Engineer: The target is an enoyl-CoA hydratase/isomerase family protein from Endozoicomonadaceae, possibly a single domain of it.

Target sequence: MSVLDIAKETGVTTAVLNNPPANVLTIDLINEVNQFLASVDRDPDTKVVIFKSANPLFFSAHFDLNLINGTPDGQAGCMAFSQMIKKLKQLKPLSIAIVDGCARGGGDEFVMACDLSFGTENAVFAQPEIGVNIPTGGQGGGGNTPVVWGAVKRCSLY

Starting minibinder sequence: MASLYEILSKRKEITEKIGPNKKKIEDFLGENKKKFEINKKTLRIKVSSEEEALEIFEALLKILQ

This is the structural model for those sequences.
């Protein structure tokens, strides 16, 4: 079953993250986003891409921590995520994230890679990977300051 | 809306225009009482709904053009 629901209208293509329970950026979701980005980048009819979530609590909880394990498969997953972020920043269509829940770590990196982002009163933008995403220490993304719109408590569930 | 699609086809120009247009964006958002954050790479705006997000997006495209 697809974890990215795609709807195309004239000029606008919407991609809805739908990877229960928290839209963790698993390899499956990363691969579907990468395929989507390649598709819209070559589509002359798509001028705007909108990312939003099927989950009212999470835009994306974070990058799949099981891929941060020092193995070749884990490294390939990290590379696929990095390529996704790079592609998103260089996408020909304008990209928008509409966030109505938590966007943490890799999920917030996803949002920040879009040209514009909007957060509702339910949105929480955080870099919780301090001590979470890198088992051997170190902070994710140097120079980033977390922005919190709402309560962080519900983001800690995942 | 005069050539929204022409505006959208110039993505690189829009991205490069956020920094130079920071004051215009801040003035527009302030006049409309919106909370926001602008850093080197992104513009993040607090809204009450998806519908408002799209309305603000269209207005910002005119400012950045």
């Amino acid at each position: 079953m697809s974890v990215l629901d795609i709807a195309k209208e004239t000029g606008v293509t919407t991609a809805v993250l739908n990877n229960p329970p928290a839209n963790v950026l698993t390899i499956d979701l990363i691969n579907e986003v990468n395929q989507f980005l390649a598709s819209v980048d070559r589509d002359p009819d798509t001028k705007v891409v909108i990312f939003k979530s099927a989950n009212p609590l999470f835009f994306s909880a974070h990058f799949d921590l099981n891929l941060i394990n020092g193995t070749p498969d884990g490294q390939a997953g990290c590379m696929a995520f990095s390529q996704m972020i790079k592609k998103l920043k260089q996408l020909k269509p304008l990209s928008i994230a509409i966030v109505d829940g938590c966007a943490r770590g890799g999920g917030d990196e996803f949002v920040m890679a879009c040209d514009l982002s909007f957060g509702t009163e339910n949105a929480v933008f955080a870099q919780p990977e301090i001590g979470v995403n890198i088992p051997t220490g170190g902070q994710g993304g140097g120079g980033n300051t977390p922005v919190v719109w709402g309560a962080v408590k519900r983001c800690s569930l995942y | 809306m005069a050539s929204l699609y022409e505006i959208l086809s110039k993505r690189k120009e829009i991205t490069e225009k956020i920094g130079p247009n920071k004051k215009k964006i801040e003035d527009f958002l302030g006049e409309n009482k919106k909370k926001f954050e602008i850093n080197k790479k992104t513009l993040r705006i607090k809204v009450s709904s998806e519908e408002e997000a799209l309305e603000i997006f269209e207005a910002l495209l005119k400012i950045l053009q």

Analyst: Every structure and binding outcome here is a prediction from modeled complexes, not a measurement.

Engineer: The binder's Ala53, in helix 3, rests against target Ile98 and Phe118. Does p.Ala53Phe weaken or strengthen the predicted grip?

Analyst: It weakens it greatly, and the model finds no reliable placement for the binder. An aromatic ring probably cannot fit where a methyl group meets these hydrophobic residues.

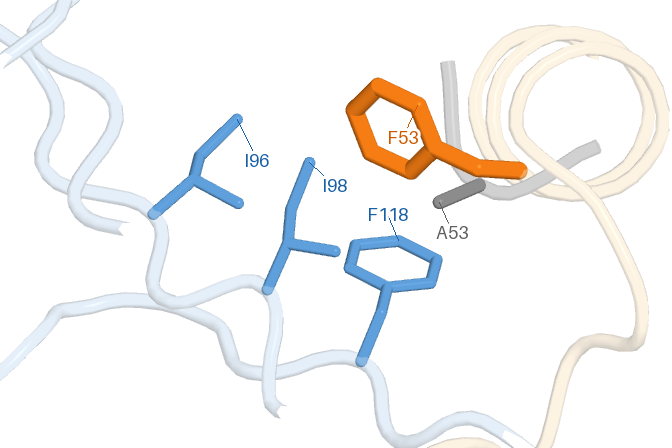
The p.Ala53Phe site with target Ile96, Ile98 and Phe118, showing the old side chain in gray, the new one in orange and target residues in blue. Throughout, dashed lines are the polar contacts of just the one model drawn; only those that persist from model to model count as bonds in the text.

Engineer: Binder Arg44, on strand 2, forms a salt bridge with target Asp108 and lies against Phe125 and Trp149. With p.Arg44Asp, does predicted binding drop?

Analyst: Yes, steeply, with no trustworthy pose. Aspartate likely brings a negative charge toward the target's Asp108 and offers little surface to the aromatic rings.

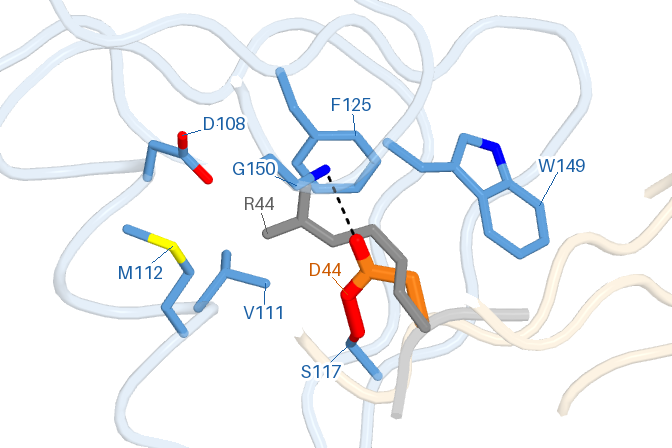
The p.Arg44Asp site with target Asp108, Phe125 and Trp149.

Engineer: Rate p.Ala53Asp, at the binder alanine that touches target Ile98 and Phe118.

Analyst: Very harmful, by prediction, and the docking becomes uncertain. Burying a charge against nonpolar side chains is probably too costly. The starting design remains the baseline.

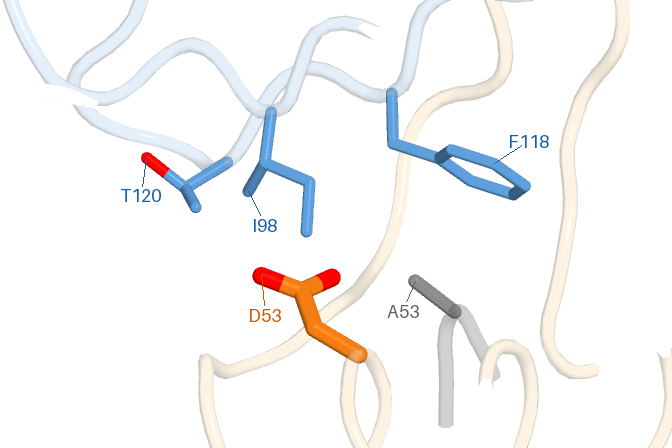
The p.Ala53Asp site with target Ile98, Phe118 and Thr120.

Engineer: Binder Arg11, in helix 1, hydrogen-bonds to the backbone of target Lys89, Leu91 and Pro93, packs along Leu91 to Leu94 and pairs with Asp115. What does p.Arg11Ala do to the interaction?

Analyst: It is predicted to tighten it, and becomes the baseline. Ala11 keeps only the contact with target Leu94, but binder Lys12 takes over the Leu91 backbone bond, the Lys92 packing and the Asp115 salt bridge. Binder Leu8 loses target Val48. Removing the arginine seemingly lets its neighbor serve this site better.

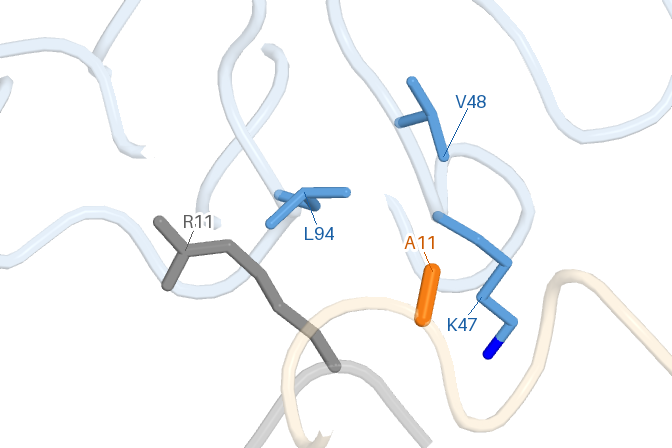
The p.Arg11Ala site with target Lys47, Val48 and Leu94, the old binder laid onto the new pose.

Engineer: Binder Thr42, on strand 2, grazes target Cys114 and Asp115, while Ala53 now touches just Phe118. Is the modeled grip weaker or stronger with p.Thr42Tyr + p.Ala53Ile?

Analyst: Much weaker in the model. Tyr42 reaches target Met112, and Ile53 meets Ile98 and Phe118. However, binder Glu50 stops packing against target Lys52 and Ile98, and binder Phe57 leaves Val48. Added bulk may pry helix 3 away, though neither substitution can be blamed alone.

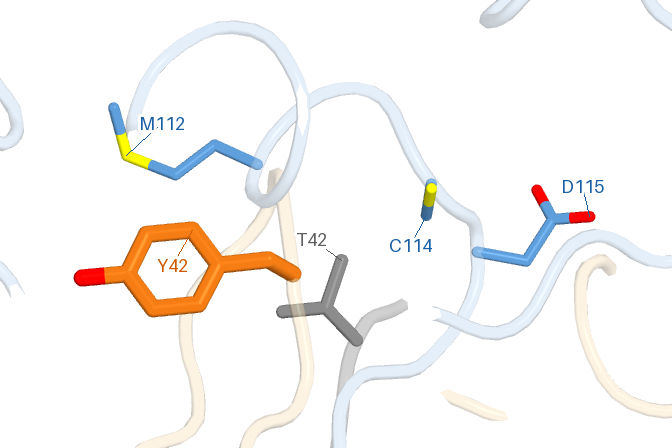
The p.Thr42Tyr site with target Met112, Cys114 and Asp115.

Engineer: Binder Lys12 engages the target's Leu91 backbone, Lys92 and Asp115. Judge p.Lys12Glu: does binding fall in the prediction?

Analyst: Yes, predicted binding falls sharply. Glu12 merely brushes target Lys47, and binder Tyr5 and Glu50 lose some packing. Glutamate cannot donate a hydrogen bond to a backbone carbonyl and should repel the target's Asp115, which suggests a positive charge belongs here.

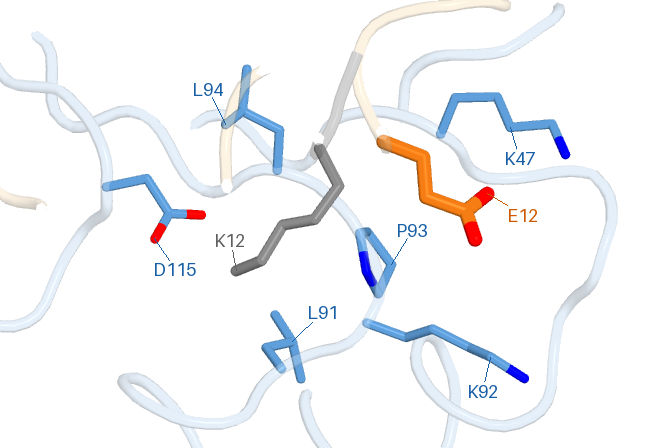
The p.Lys12Glu site with target Lys47, Leu91, Lys92 and Asp115.

Engineer: Binder Leu8, in helix 1, sits against target Gly11 and Lys47. Binder Leu43, on strand 2, touches target Leu116 and pairs backbones with Ser117. How do you rate p.Leu8Phe + p.Leu43Pro?

Analyst: Most likely very harmful, as no dependable complex is predicted. Proline lacks the amide hydrogen used in strand pairing, so it is a plausible culprit, but the phenylalanine may contribute too.

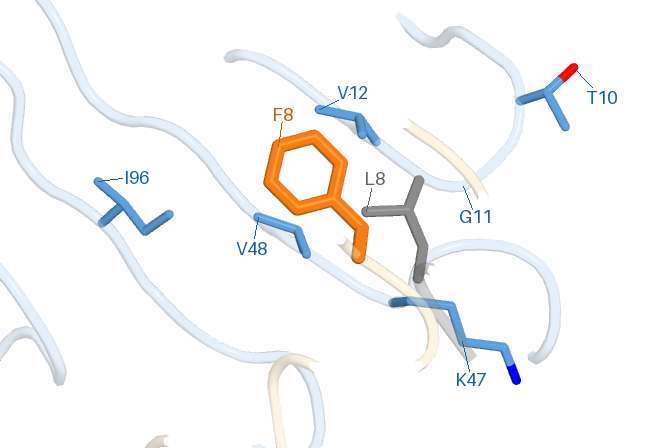
The p.Leu8Phe site with target Gly11, Lys47 and Val48.

Engineer: Binder Ile18, in helix 1, has only slight contact with target Leu116, and Ala53 leans on Phe118. Say what p.Ile18Met + p.Ala53Ile does.

Analyst: It loosens the predicted interaction severely, leaving no credible pose. The effects cannot be separated, although every variant with a larger residue at binder position 53 has fared badly, consistent with a cramped site.

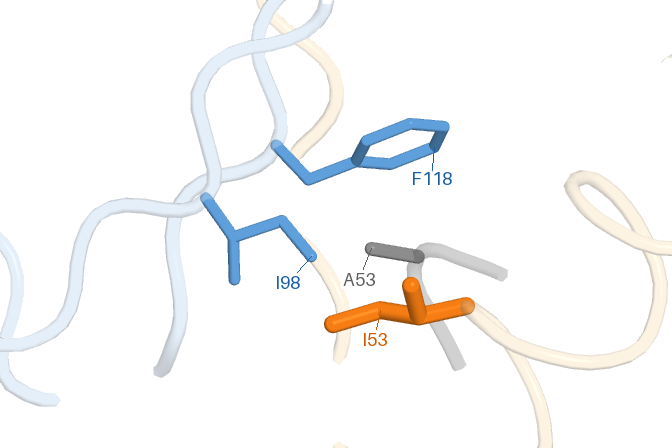
The p.Ala53Ile site with target Ile98 and Phe118.

Engineer: Binder Ile45, on strand 2, makes backbone hydrogen bonds with target Ser117 and Gly119 and packs against Phe118. Does p.Ile45Val weaken or strengthen the computed grip?

Analyst: It strengthens it in the model, so the baseline now includes it. Val45 preserves those contacts, and binder Arg44 gains packing against target Ser117. Valine keeps the beta branching that suits strands, and being smaller may let the strands settle closer.

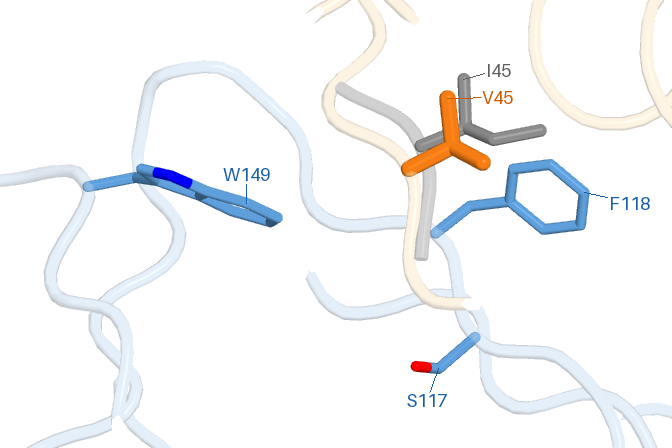
The p.Ile45Val site with target Ser117, Phe118 and Trp149.

Engineer: Binder Thr15, in helix 1, lies against target Asp115. Does predicted binding drop with p.Thr15Leu?

Analyst: Yes, by a wide margin. The binder shifts, and Leu15 contacts target Leu94 instead. Binder Lys12 loses its packing on target Lys92 and Pro93, and binder Ile14 loses Leu94. A small polar residue probably suits the aspartate's surroundings better than a larger greasy one.

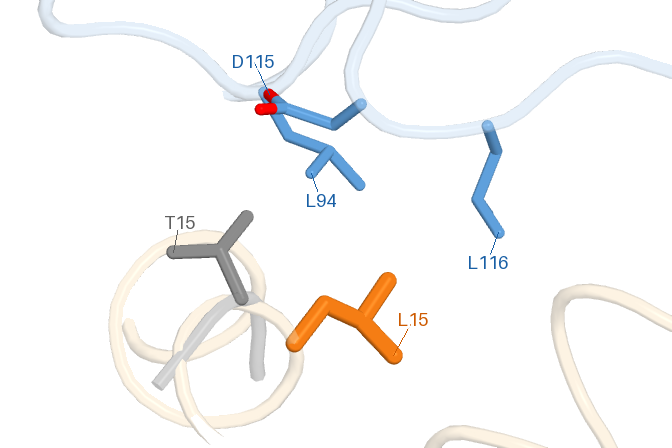
The p.Thr15Leu site with target Leu94, Asp115 and Leu116.

Engineer: Binder Thr42 now packs against target Asp115. Binder Arg44 pairs with target Asp108, hydrogen-bonds to Ser117 and touches Phe125 and Trp149. Rate p.Thr42Asn + p.Arg44His.

Analyst: Beneficial, the model suggests, and both enter the baseline. Asn42 hydrogen-bonds to the backbone of target Cys114 and Asp115. His44 gives up the salt bridge but bonds to target Ser117 and Tyr158 and nestles among Phe118, Phe125 and Arg154. Binder Glu37 gains target Gly150 and Lys153, while binder Lys46 trades Trp149 for the Leu157 backbone. The wider network may explain the gain, but this step cannot divide the credit.

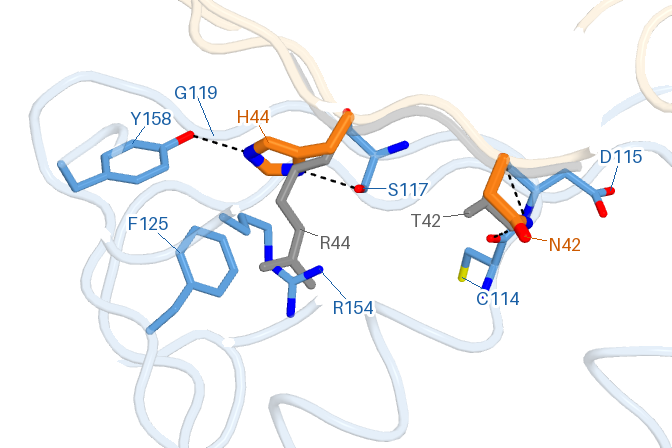
The p.Thr42Asn + p.Arg44His sites with target Cys114, Asp115, Ser117, Phe125, Arg154 and Tyr158.

Engineer: Binder His44 hydrogen-bonds to target Ser117 and Tyr158. What does p.His44Arg do, with Asn42 left in place?

Analyst: It loosens the predicted interaction. The salt bridge to target Asp108 returns, but the Tyr158 and Arg154 contacts vanish, and binder Glu37 lets go of target Gly150 and Lys153. This isolates a contribution from histidine, whose compact polar ring apparently fits better than the long charged chain.

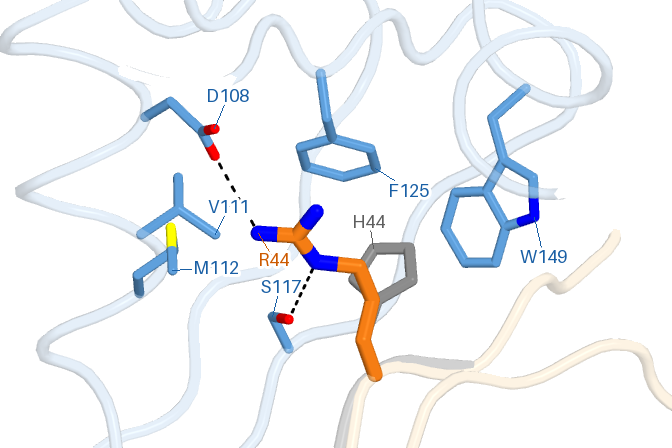
The p.His44Arg site with target Asp108, Ser117, Phe125 and Trp149, the old binder laid onto the new pose.

Engineer: Binder Leu8 touches target Gly11 and Lys47. Would p.Leu8Ile weaken or strengthen the modeled grip?

Analyst: Neither, the predicted grip is essentially unchanged. Ile8 keeps target Gly11 and swaps Lys47 for Val48, while binder Tyr5 also loses Lys47. Similar aliphatic side chains seem interchangeable here. The baseline keeps leucine.

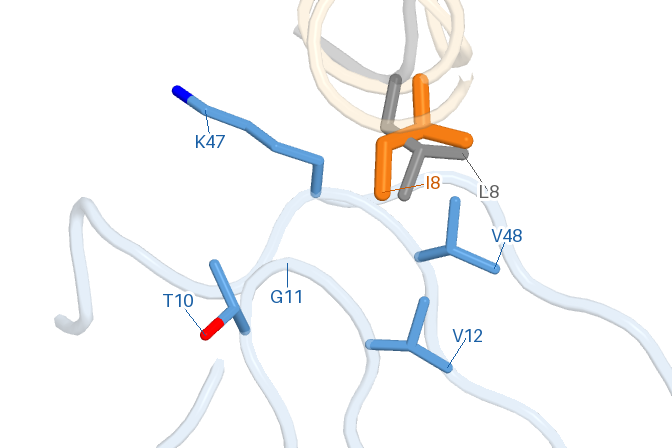
The p.Leu8Ile site with target Gly11, Lys47 and Val48.

Engineer: Binder Ile18 only skims target Leu116. Judge p.Ile18Leu: does computed binding drop?

Analyst: Yes, drastically, and the binder cannot be placed with confidence. So faint a contact does not explain that. Isoleucine's shape may matter to the binder's own packing.

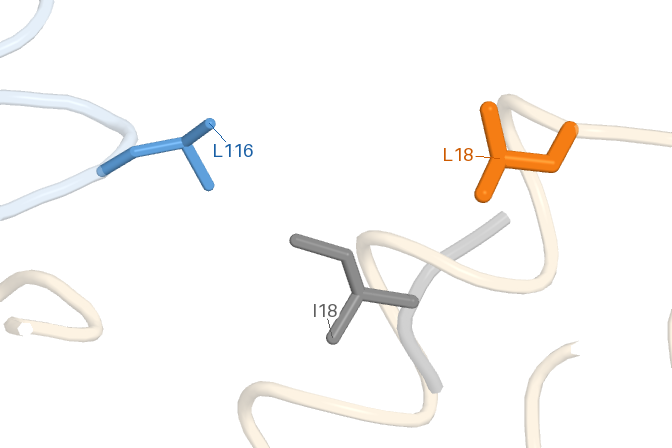
The p.Ile18Leu site with target Leu116, the variant laid onto the earlier design's pose.

Engineer: Binder Ala11 rests on target Leu94. How does p.Ala11Arg rate on the current baseline?

Analyst: Strongly harmful, by prediction. Arg11 hardly reaches target Lys92 and recovers none of its original hydrogen bonds. Binder Asn42 loses its bond to target Asp115, and binder Glu37 and Glu50 lose packing. With binder Lys12 serving that site, a second long cation probably gets in the way.

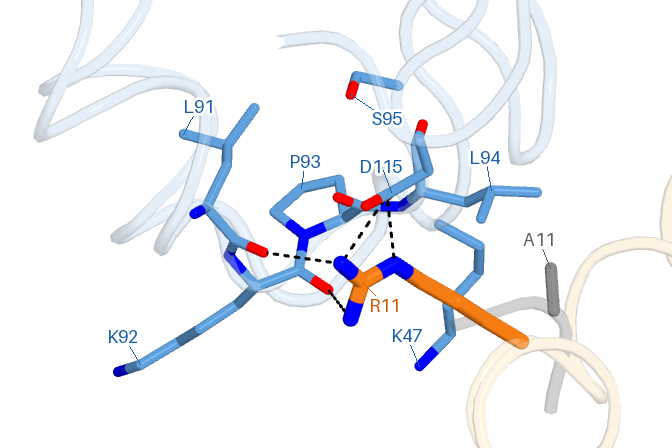
The p.Ala11Arg site with target Lys92, Leu94 and Asp115.

Engineer: Say what p.Ile18Trp does, at the binder isoleucine that grazes target Leu116.

Analyst: It greatly loosens the modeled interaction. Trp18 reaches target Lys47, Pro93 and Leu94, but the binder moves, and its Tyr5, Leu8 and Lys12 each lose packing. The ring may displace helix 1. Since leucine also fares badly, shape probably matters here as well as size.

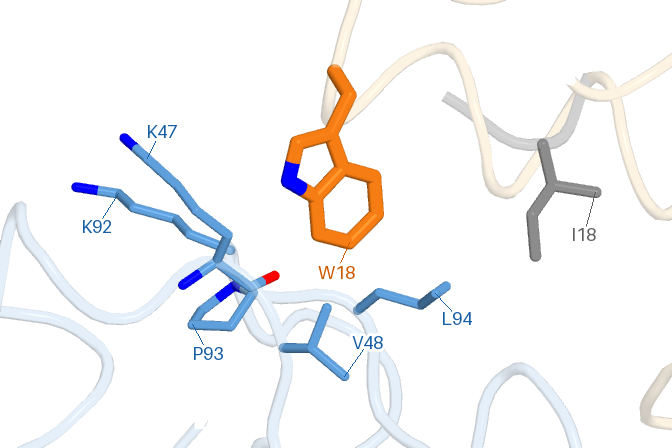
The p.Ile18Trp site with target Lys47, Pro93 and Leu94, the old binder laid onto the new pose.

Engineer: Binder Ser48, in the loop after strand 2, scarcely contacts target Thr120. Is the predicted grip weaker or stronger with p.Ser48Lys?

Analyst: Far weaker in the prediction. Lys48 only brushes target Thr120 and Glu121, forming no salt bridge. The pose changes, with binder Asn42 finding new partners while Leu8 and Lys12 lose packing. The local contacts do not account for such a large effect.

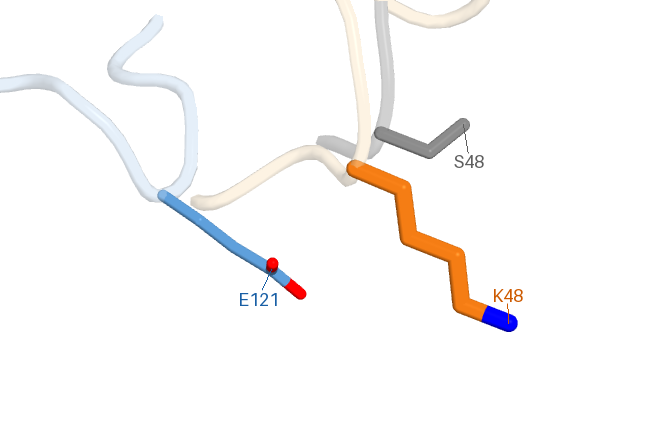
The p.Ser48Lys site with target Glu121.

Engineer: Binder Ile14, in helix 1, packs against target Leu94. Does p.Ile14Phe lower predicted binding?

Analyst: Yes, it drops. Phe14 still touches target Leu94, and binder Leu43 gains Leu116, but binder Glu37 loses Gly150 and Asn42 loses its Asp115 bond. The larger ring may nudge the binder's strands out of position.

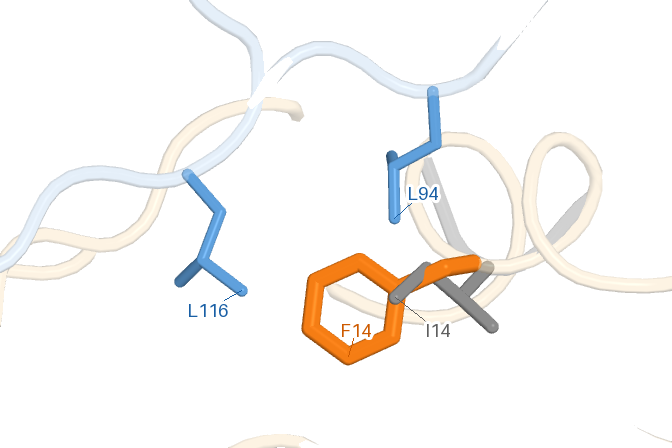
The p.Ile14Phe site with target Leu94 and Leu116.

Engineer: Binder Lys46, on strand 2, forms a salt bridge with target Glu121, bonds to the Leu157 backbone and lies against Tyr158. Rate p.Lys46Tyr.

Analyst: Very harmful, the model indicates. Tyr46 just skims target Gly119, binder Glu37 loses Gly150 and Lys153, and binder His44 loses Arg154. Lysine's charge and flexible reach likely help hold this end of the interface together. The baseline stands.

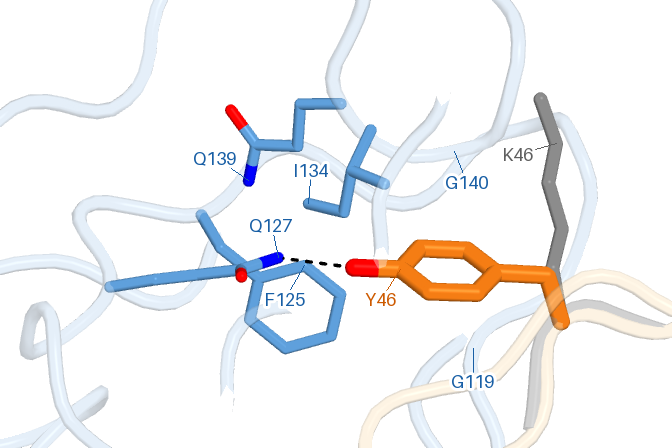
The p.Lys46Tyr site with target Gly119, Phe125 and Gln127, the old binder laid onto the new pose.

Engineer: Which design comes out best overall?

Analyst: The one carrying p.Arg11Ala + p.Thr42Asn + p.Arg44His + p.Ile45Val. Its predicted binding is far better than the starting design's, and its interface is modeled with confidence.

Final sequence: MASLYEILSKAKEITEKIGPNKKKIEDFLGENKKKFEINKKNLHVKVSSEEEALEIFEALLKILQ

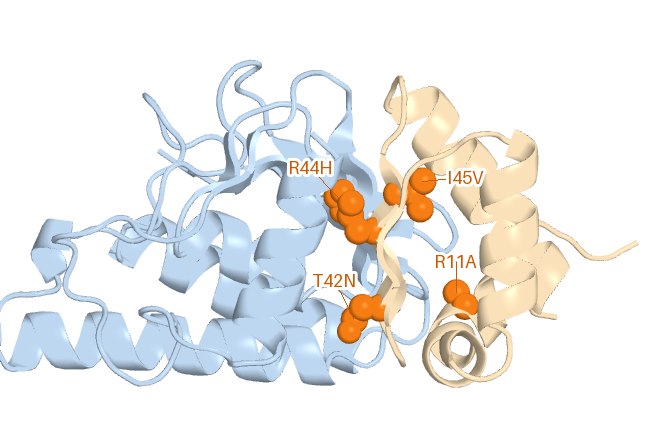
The whole final complex, with the target in pale blue, the binder in pale orange and the side chains that differ from the start as orange spheres.

Engineer: So what does this target want from a binder?

Analyst: The predictions favor a strand that pairs with the target's backbone from Asp115 to Gly119, through binder Leu43, Val45 and Val47. Along it, they favor a compact branched residue at position 45, histidine at 44 for target Ser117 and Tyr158, and lysine at 46 for target Glu121. Binder Asn42 adds hydrogen bonds, though its separate value is unresolved.

On helix 3, binder Ala53, Ile56 and Phe57 cover the hydrophobic patch around target Phe118, with position 53 best left small and nonpolar. On helix 1, the predictions favor alanine at 11 beside a lysine at 12 that reaches target Asp115, aliphatic residues at 8 and 14, and a small polar residue at 15.

They argue against acidic residues at binder positions 12, 44 and 53, extra bulk at 11, 14, 15 and 53, and probably proline in the pairing strand. Binder Ile18 and Ser48 are best kept despite their faint contacts, since even a residue that hardly meets the target can influence the whole modeled pose.